# Fitting a minibinder to a single-stranded DNA-binding protein

A tryptophan presents its broad aromatic ring on a strand of our target, a single-stranded DNA-binding protein from Bacteroidota. Polar and charged side chains line the surrounding strands, and the chain ends in an acidic tail with a hydrophobic tip.

Target sequence: MIKLQIVGNLGADCIQKEVNGKNVINFNVAHTEKFKDAQGNLKERTTWVNCAYWTDRTAVAQYLKKGKQVYVEGTPEAEAYTNKDNQPAATLRMRVRDLQLLGGNTDGSQGSAGSYSSSSSSSSSGTGYNSTSGSPASVQMEDAADDLPF

Starting binder, 76 residues: SYYERLIRRFDRWVDRAIRAGMSKRALKARSMDFRFFFMNRLFNDPGLSAAERGHYQEDLQKAADRAQDKIRAVNN

The two are predicted to dock like this:
Amino acid sequence: MIKLQIVGNLGADCIQKEVNGKNVINFNVAHTEKFKDAQGNLKERTTWVNCAYWTDRTAVAQYLKKGKQVYVEGTPEAEAYTNKDNQPAATLRMRVRDLQLLGGNTDGSQGSAGSYSSSSSSSSSGTGYNSTSGSPASVQMEDAADDLPF
Amino acid sequence: SYYERLIRRFDRWVDRAIRAGMSKRALKARSMDFRFFFMNRLFNDPGLSAAERGHYQEDLQKAADRAQDKIRAVNN
Repeated sequence: MIKLQIVGNLGADCIQKEVNGKNVINFNVAHTEKFKDAQGNLKERTTWVNCAYWTDRTAVAQYLKKGKQVYVEGTPEAEAYTNKDNQPAATLRMRVRDLQLLGGNTDGSQGSAGSYSSSSSSSSSGTGYNSTSGSPASVQMEDAADDLPF
Repeated sequence: SYYERLIRRFDRWVDRAIRAGMSKRALKARSMDFRFFFMNRLFNDPGLSAAERGHYQEDLQKAADRAQDKIRAVNN
């Protein structure tokens, strides 16, 4: 058995679609960790997992909204490509087996250097990203006008 | 392309927001909002190949690194 586990936040509302008579819910999960670089500067690294949840129980989609914190586990899949430097590279995908909705929370990780690298695996407050107010949700559509990222 | 334009707009936004005096906390939060928006567009764009998705994700990571360095220098 091979299993990937992640606690993180959704970057936007999930997309529900039907493929060959089966329902799939697609969403991205981001996990952010803090570390110090060689110069002692505090840095953040974000890992993205593209999730596909094949389920007939699609009611959960109404809760998979931008900013939601989730625990997700499933089968990892590496999507290979050749990068611009002509070297092998991959993006990380997951076929979801289990999904748990968590209480959204901003963890205090900026004030506690390295806390997520050593202690956060047991709590629901891991690396959450807050839902931010003021971002127009309607700009998720592609638009011919000059969209601002916010 | 659309994604390249988004990256250029993000880079310009970072510079403008810093000049306008936006706090370090707000800069970080808005930068993360952009990253989420960008990744969602990539994941749900049926017109992209696996290579194109990977390339734009790399571009985003580089832009995020540039922003992080600039935001770290902000003193507010």

At the start, the binder's helix 2 lies across that tryptophan, W48. Helix 3 reaches target residues K43, E79, Y81 and K84, while helices 1 and 2 meet the tail. Each step makes replacements in the working design, the best one so far. All structures and binding effects here are computed, not measured.

## Step 1: F37I and R41N

What happens when helix 2 gives up a ring and a charge through F37I and R41N?

Result: Predicted affinity holds about level, and the starting design stays. Isoleucine rests against target F150, whereas the phenylalanine only grazed target P149. Position 41 goes from no lasting contact to brushing target F150. Neither shift along the tail seems to count for much.

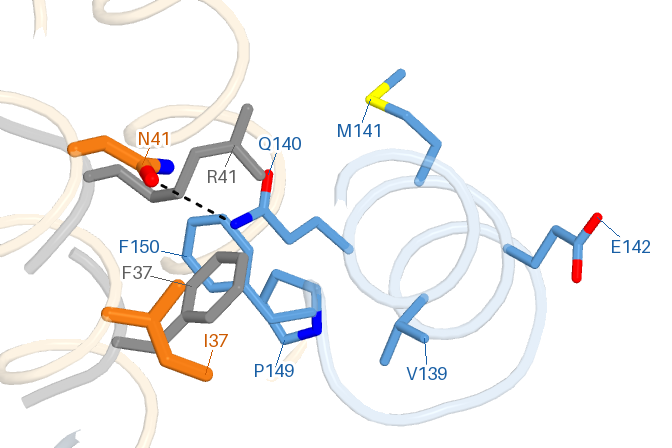
F37I and R41N near target P149 and F150, with old side chains in gray, new ones in orange and target residues in blue. Each close-up shows one of several predicted models, with close polar atoms joined by dashes; the text goes by what most predictions agree on, which may be fewer bonds.

## Step 2: R41W and R53D

How does the binder fare when R41W and R53D remove two arginines?

Result: Predicted affinity falls sharply, and the pair is dropped. Binder R41 had no stable contact, but R53 formed a salt bridge with target E79, despite lying near target R93. Aspartate might repel that glutamate. This variant cannot be placed reliably on the target, however, and the tryptophan could share the blame.

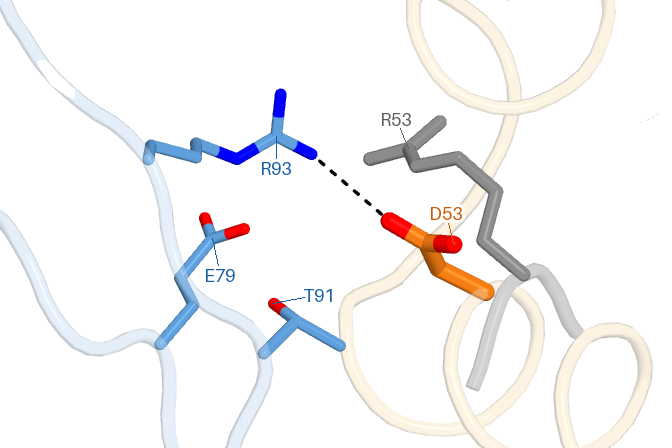
R53D with target E79, T91 and R93.

## Step 3: A50V

Does a little more bulk in helix 3, through A50V, matter?

Result: The replacement is predicted to be harmless but no real help, so it is not kept. Valine leans on target E79 just as alanine does, and its extra methyl groups find no new partner.

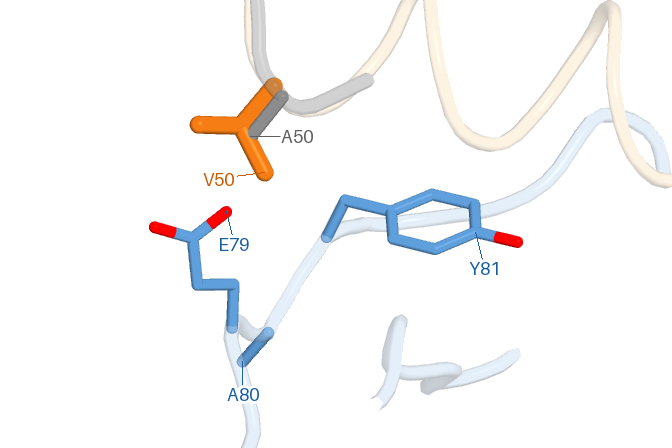
A50V beside target E79, A80 and Y81.

## Step 4: D33E and A73L

What comes of lengthening two side chains with D33E and A73L?

Result: The pair is expected to enhance affinity and enters the working design. Binder E33 keeps the aspartate's contact with target F150 and adds a salt bridge to target K66, plausibly because an extra methylene extends its reach. Position 73 makes no consistent target contact either way, though leucine could contribute within the binder.

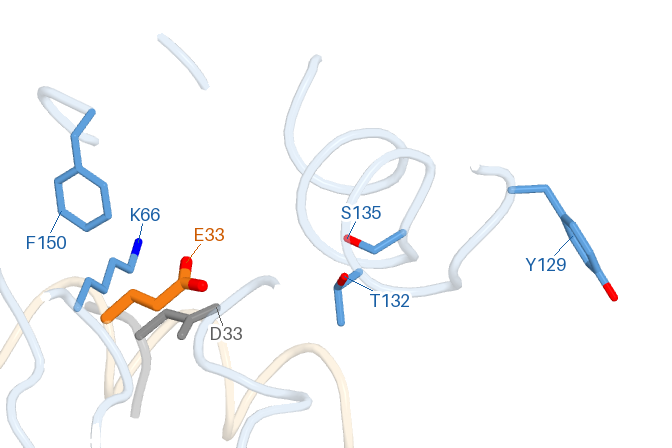
D33E with target K66 and F150.

## Step 5: R35Q

What if R35Q takes a positive charge off helix 2?

Result: Predicted affinity rises, and Q35 is carried forward. Both arginine and glutamine lie against target W48, while elsewhere binder F10 gains contact with target L148. A shorter, neutral side chain may sit more comfortably beside the tryptophan, although the local contacts do not show why.

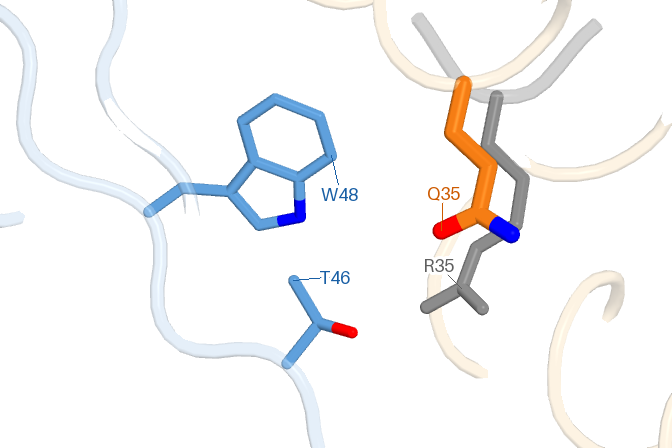
R35Q beside target T46 and W48.

## Step 6: A51I and E58K

How does helix 3 respond to A51I together with the charge reversal E58K?

Result: These replacements are predicted to impair binding severely and are discarded. Binder E58 had packed against target Y81 and hydrogen-bonded to it, while A51 only skimmed that ring. Lysine cannot accept a hydrogen bond as glutamate does, and isoleucine might crowd the tyrosine. With no dependable model of the new complex, both ideas remain guesses.

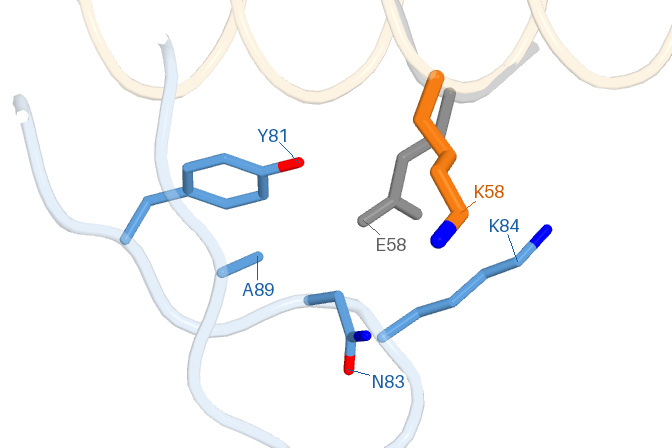
E58K with target Y81, N83 and K84.

## Step 7: E33D and F36N

What follows when E33D restores aspartate and F36N swaps a ring for a small amide?

Result: Predicted affinity barely moves, so the working design stands. Binder D33 retains target K66 and F150 as partners, showing that this salt bridge does not always need glutamate's length. Binder F36 covered target N9, L10, G11, A30 and W48, whereas asparagine touches G11 and hydrogen-bonds to W48.

The binder shifts, its F43 gaining target N28 while its F10 and M32 lose target L148 and W48, respectively. Gains and losses may cancel.

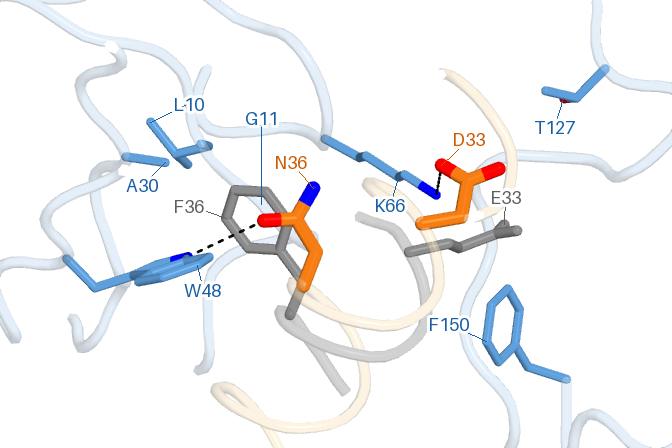
F36N and E33D with target G11, W48, K66 and F150.

## Step 8: F37Y and E58M

What is the effect of adding a hydroxyl with F37Y and removing a charge with E58M?

Result: The pair is expected to reduce affinity greatly and is left behind. Binder Y37 meets target P149 and F150 as phenylalanine did, but M58 loses the hydrogen bond to target Y81 and most of the packing. Binder M32 and F43 also part from target W48 and R93, respectively, while binder R9 gains a bond to the backbone of target D146. As in step 6, losing E58 is a likely but unproven cause.

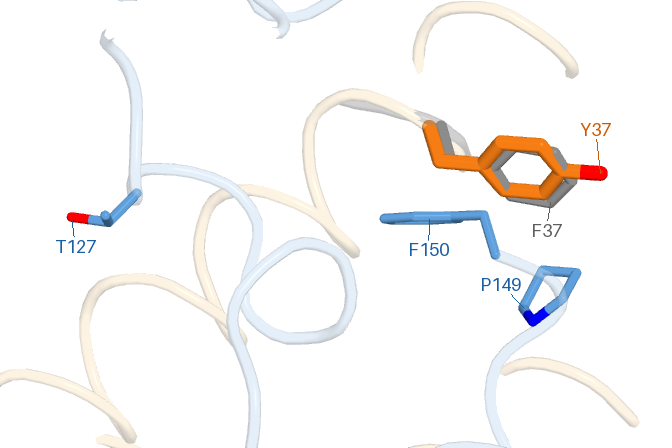
F37Y beside target P149 and F150.

## Step 9: W13E, F36N and H55N

What if each helix trades a ring for a smaller polar group, through W13E, F36N and H55N?

Result: The combination is predicted to boost binding and becomes the working design. Position 13 moves from target A145 and L148 to F150. Binder N36 keeps only target G11 and W48 from the phenylalanine's patch. Binder N55 still lies against target Y81, N83 and K84, but its hydrogen bond moves from the backbone of target T82 to that of K84.

The binder also resettles, with its L6 and F37 now meeting target L148 and its F10 meeting target F150, at the cost of some earlier tail contacts. The benefit may come from this overall fit, and no single replacement can claim it.

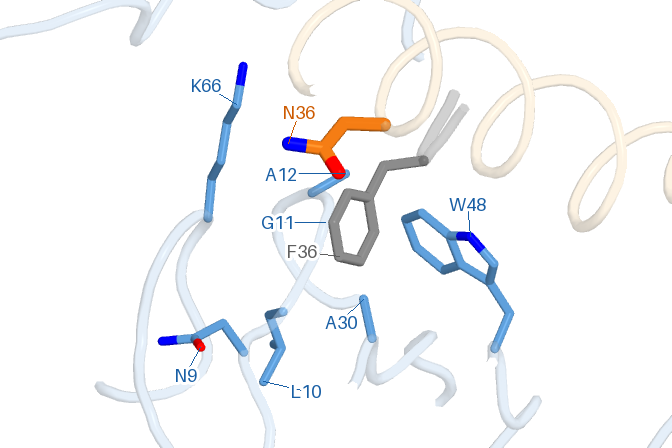
F36N with target G11, A30 and W48.

## Step 10: A50V and R72N

How does A50V behave when paired with R72N at the other end of helix 3?

Result: Together they are predicted to improve binding, and both are kept. Valine again preserves the contact with target E79. Position 72 leaves target N41 and only brushes target L42, while binder R53 no longer sits near the like charge of target R93. Reduced repulsion may explain the gain. A50V alone made little difference earlier, which suggests a role for R72N or the changed background.

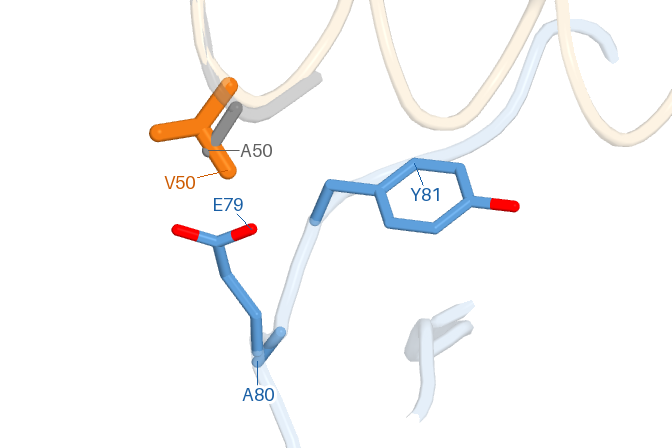
A50V with target E79, A80 and Y81.

## Step 11: E13W, E33D and N55H

What happens when E13W, E33D and N55H bring back three starting residues?

Result: Predicted affinity falls, and the reversals are rejected. Binder W13 stays on target F150, but D33 gives up the salt bridge to target K66 and rests on target P149. Binder H55 returns its hydrogen bond to the backbone of target T82. As the binder shifts, its Q35 regains target W48, but its E4 and E58 lose target K84 and N83, respectively. The lost polar links probably outweigh the new packing.

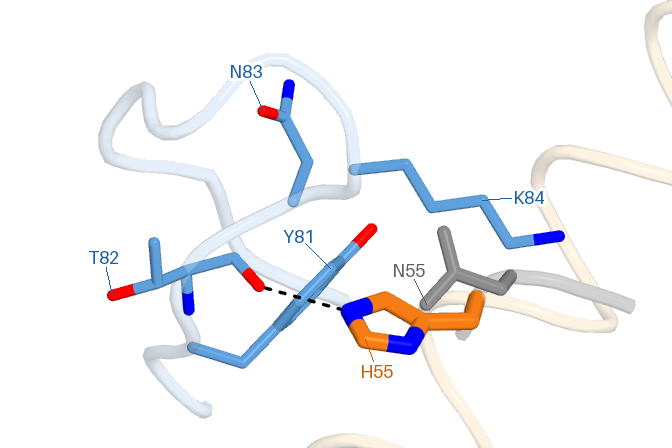
N55H with target Y81, T82, N83 and K84.

## Step 12: N40H

Does a larger polar side chain on helix 2, from N40H, change anything?

Result: Binding is predicted to stay much the same, and asparagine remains. Histidine keeps the contact with target A12 and also reaches target I15. Touching more of the target does not necessarily make a better design.

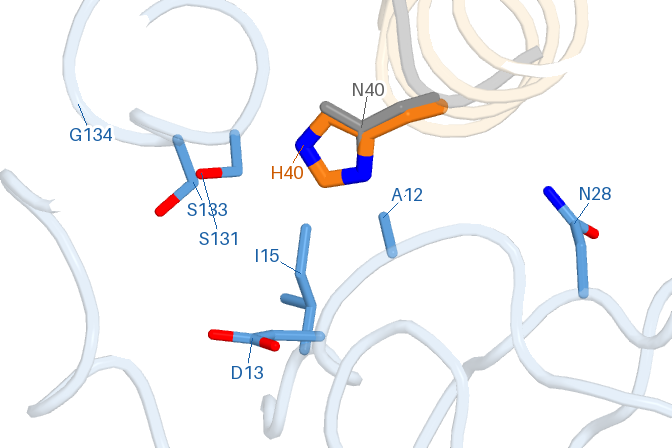
N40H near target A12 and I15.

## Step 13: Q68M and D69N

What do the neighboring replacements Q68M and D69N do in helix 3?

Result: They are predicted to be very harmful and are not adopted. Binder M68 still touches target E44, but loses glutamine's hydrogen bond to that backbone and its packing on target K43. Binder N69 offers that lysine a hydrogen bond in place of a salt bridge. A new bond from binder Q61 to the backbone of target T46 apparently cannot compensate.

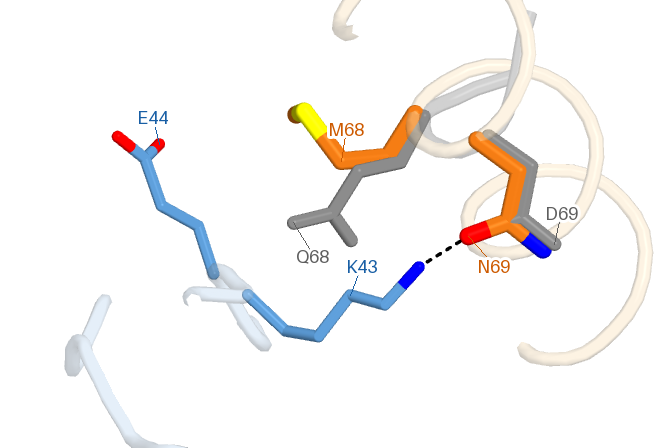
Q68M and D69N with target K43 and E44.

## Step 14: E13W, R41E and N55H

How do E13W and N55H fare with R41E as their companion?

Result: This set is predicted to diminish binding, so the working design is unchanged. Position 13 moves from target F150 to L148, position 41 loses its faint touch on target D147, and binder H55 again bonds to the backbone of target T82. The binder shifts, its tail contacts rearrange, and its E4 loses the salt bridge to target K84. The resemblance to step 11 casts suspicion on the two shared replacements without separating them.

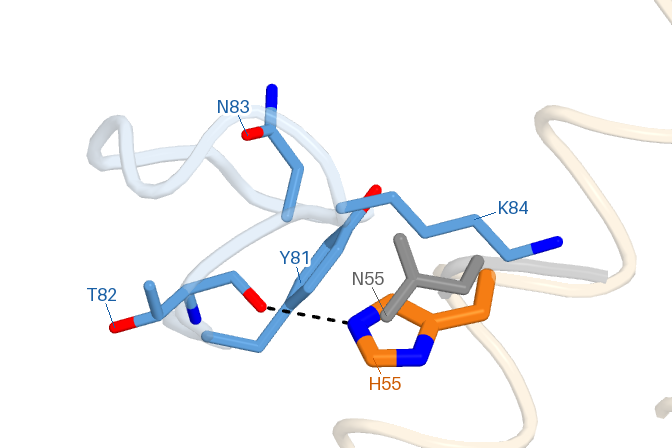
N55H beside target Y81 through K84.

## Step 15: N55Y and N72Y

What if N55Y and N72Y add two tyrosines to helix 3?

Result: Predicted affinity falls steeply, and both asparagines stay. Binder Y72 gains packing and a hydrogen bond with target N41. Binder Y55 keeps the same packing partners but, like histidine, bonds to the backbone of target T82 instead of K84, and binder E58 loses its hold on target N83. A ring at 55 may disturb this network, though Y72 could also be responsible.

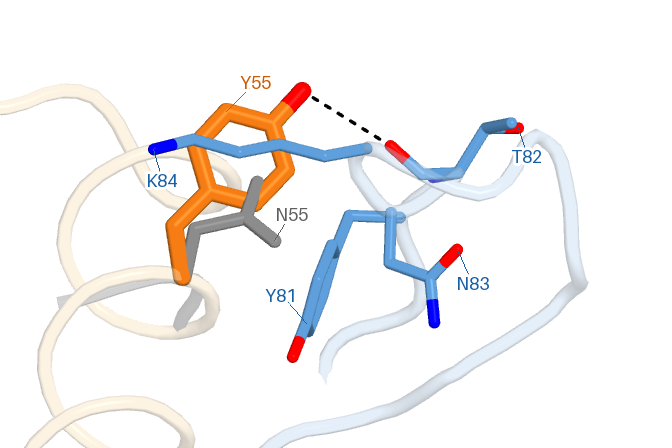
N55Y with target Y81, T82, N83 and K84.

## Step 16: E13D and F37D

How does the target's tail take to two aspartates, from E13D and F37D?

Result: The pair is predicted to be about neutral for binding and is not retained. Binder D13 still touches target F150. Binder F37 had lain against target D147, L148 and P149, whereas aspartate scarcely reaches L148. Elsewhere, binder N36 picks up target W48, and binder R53 again approaches target R93. The ring at 37 seems dispensable, in keeping with step 1.

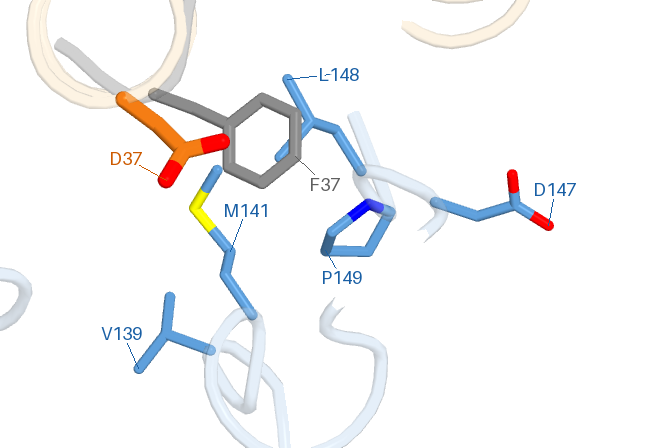
F37D near target D147, L148 and P149.

## Step 17: F43N, Q68H and N72Y

What comes of removing one ring with F43N while adding others with Q68H and N72Y?

Result: The trio is expected to reduce affinity substantially and is set aside. Binder F43 spread across target N26, N28 and N50, while asparagine only hydrogen-bonds to N28. Binder H68 stays against target K43 and E44 but redirects its hydrogen bond from the E44 backbone to that of target L42, which binder Y72 also touches. Binder E58 ends up near the like charge of target D85. Lost packing, the displaced bond and repulsion could all contribute.

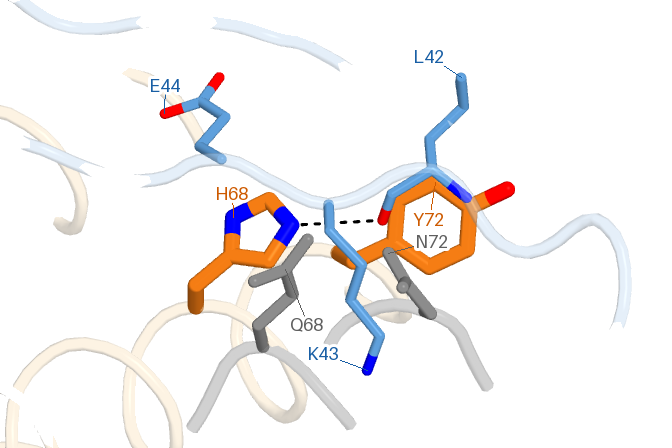
Q68H and N72Y with target L42, K43 and E44.

## The design with W13E, D33E, R35Q, F36N, A50V, H55N, R72N and A73L

The best design combines steps 4, 5, 9 and 10. It is predicted to bind far better than the starting design, and its interface is modelled with confidence.

Final sequence: SYYERLIRRFDREVDRAIRAGMSKRALKARSMEFQNFFMNRLFNDPGLSVAERGNYQEDLQKAADRAQDKINLVNN

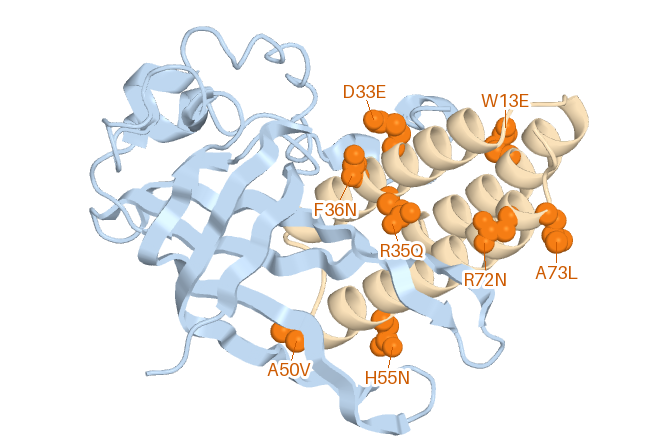
The whole final complex, with the target in pale blue, the binder in pale orange and the side chains that differ from the start as orange spheres.

## What this target wants from a binder

Along helix 3, the predictions favor well-placed polar groups: a compact asparagine at 55 for the backbone of target K84, glutamate at 58 for target Y81 or N83, glutamine at 68 for the backbone of target E44, and aspartate at 69 for target K43. These preferences are inferred from replacements made in groups.

On helix 2, they favor glutamine over arginine at 35, the only gain traced to a single replacement. The best design also sets E33 against target K66, its M32 and M39 against target W48, and its F43 over the target's asparagine patch. Binder L6, F10 and F34 give the tail's L148 and F150 a hydrophobic surface. Smaller polar residues can serve at binder positions 13 and 36, while 37, 40 and 50 tolerate some variety.

The predictions argue against combinations that put an acid at binder position 53, a ring at 55 or tyrosine at 72, or that remove the binder's F43, E58, Q68 or D69. Overall, they favor preserving the hydrogen bonds and charge pairs of helix 3 over adding bulk.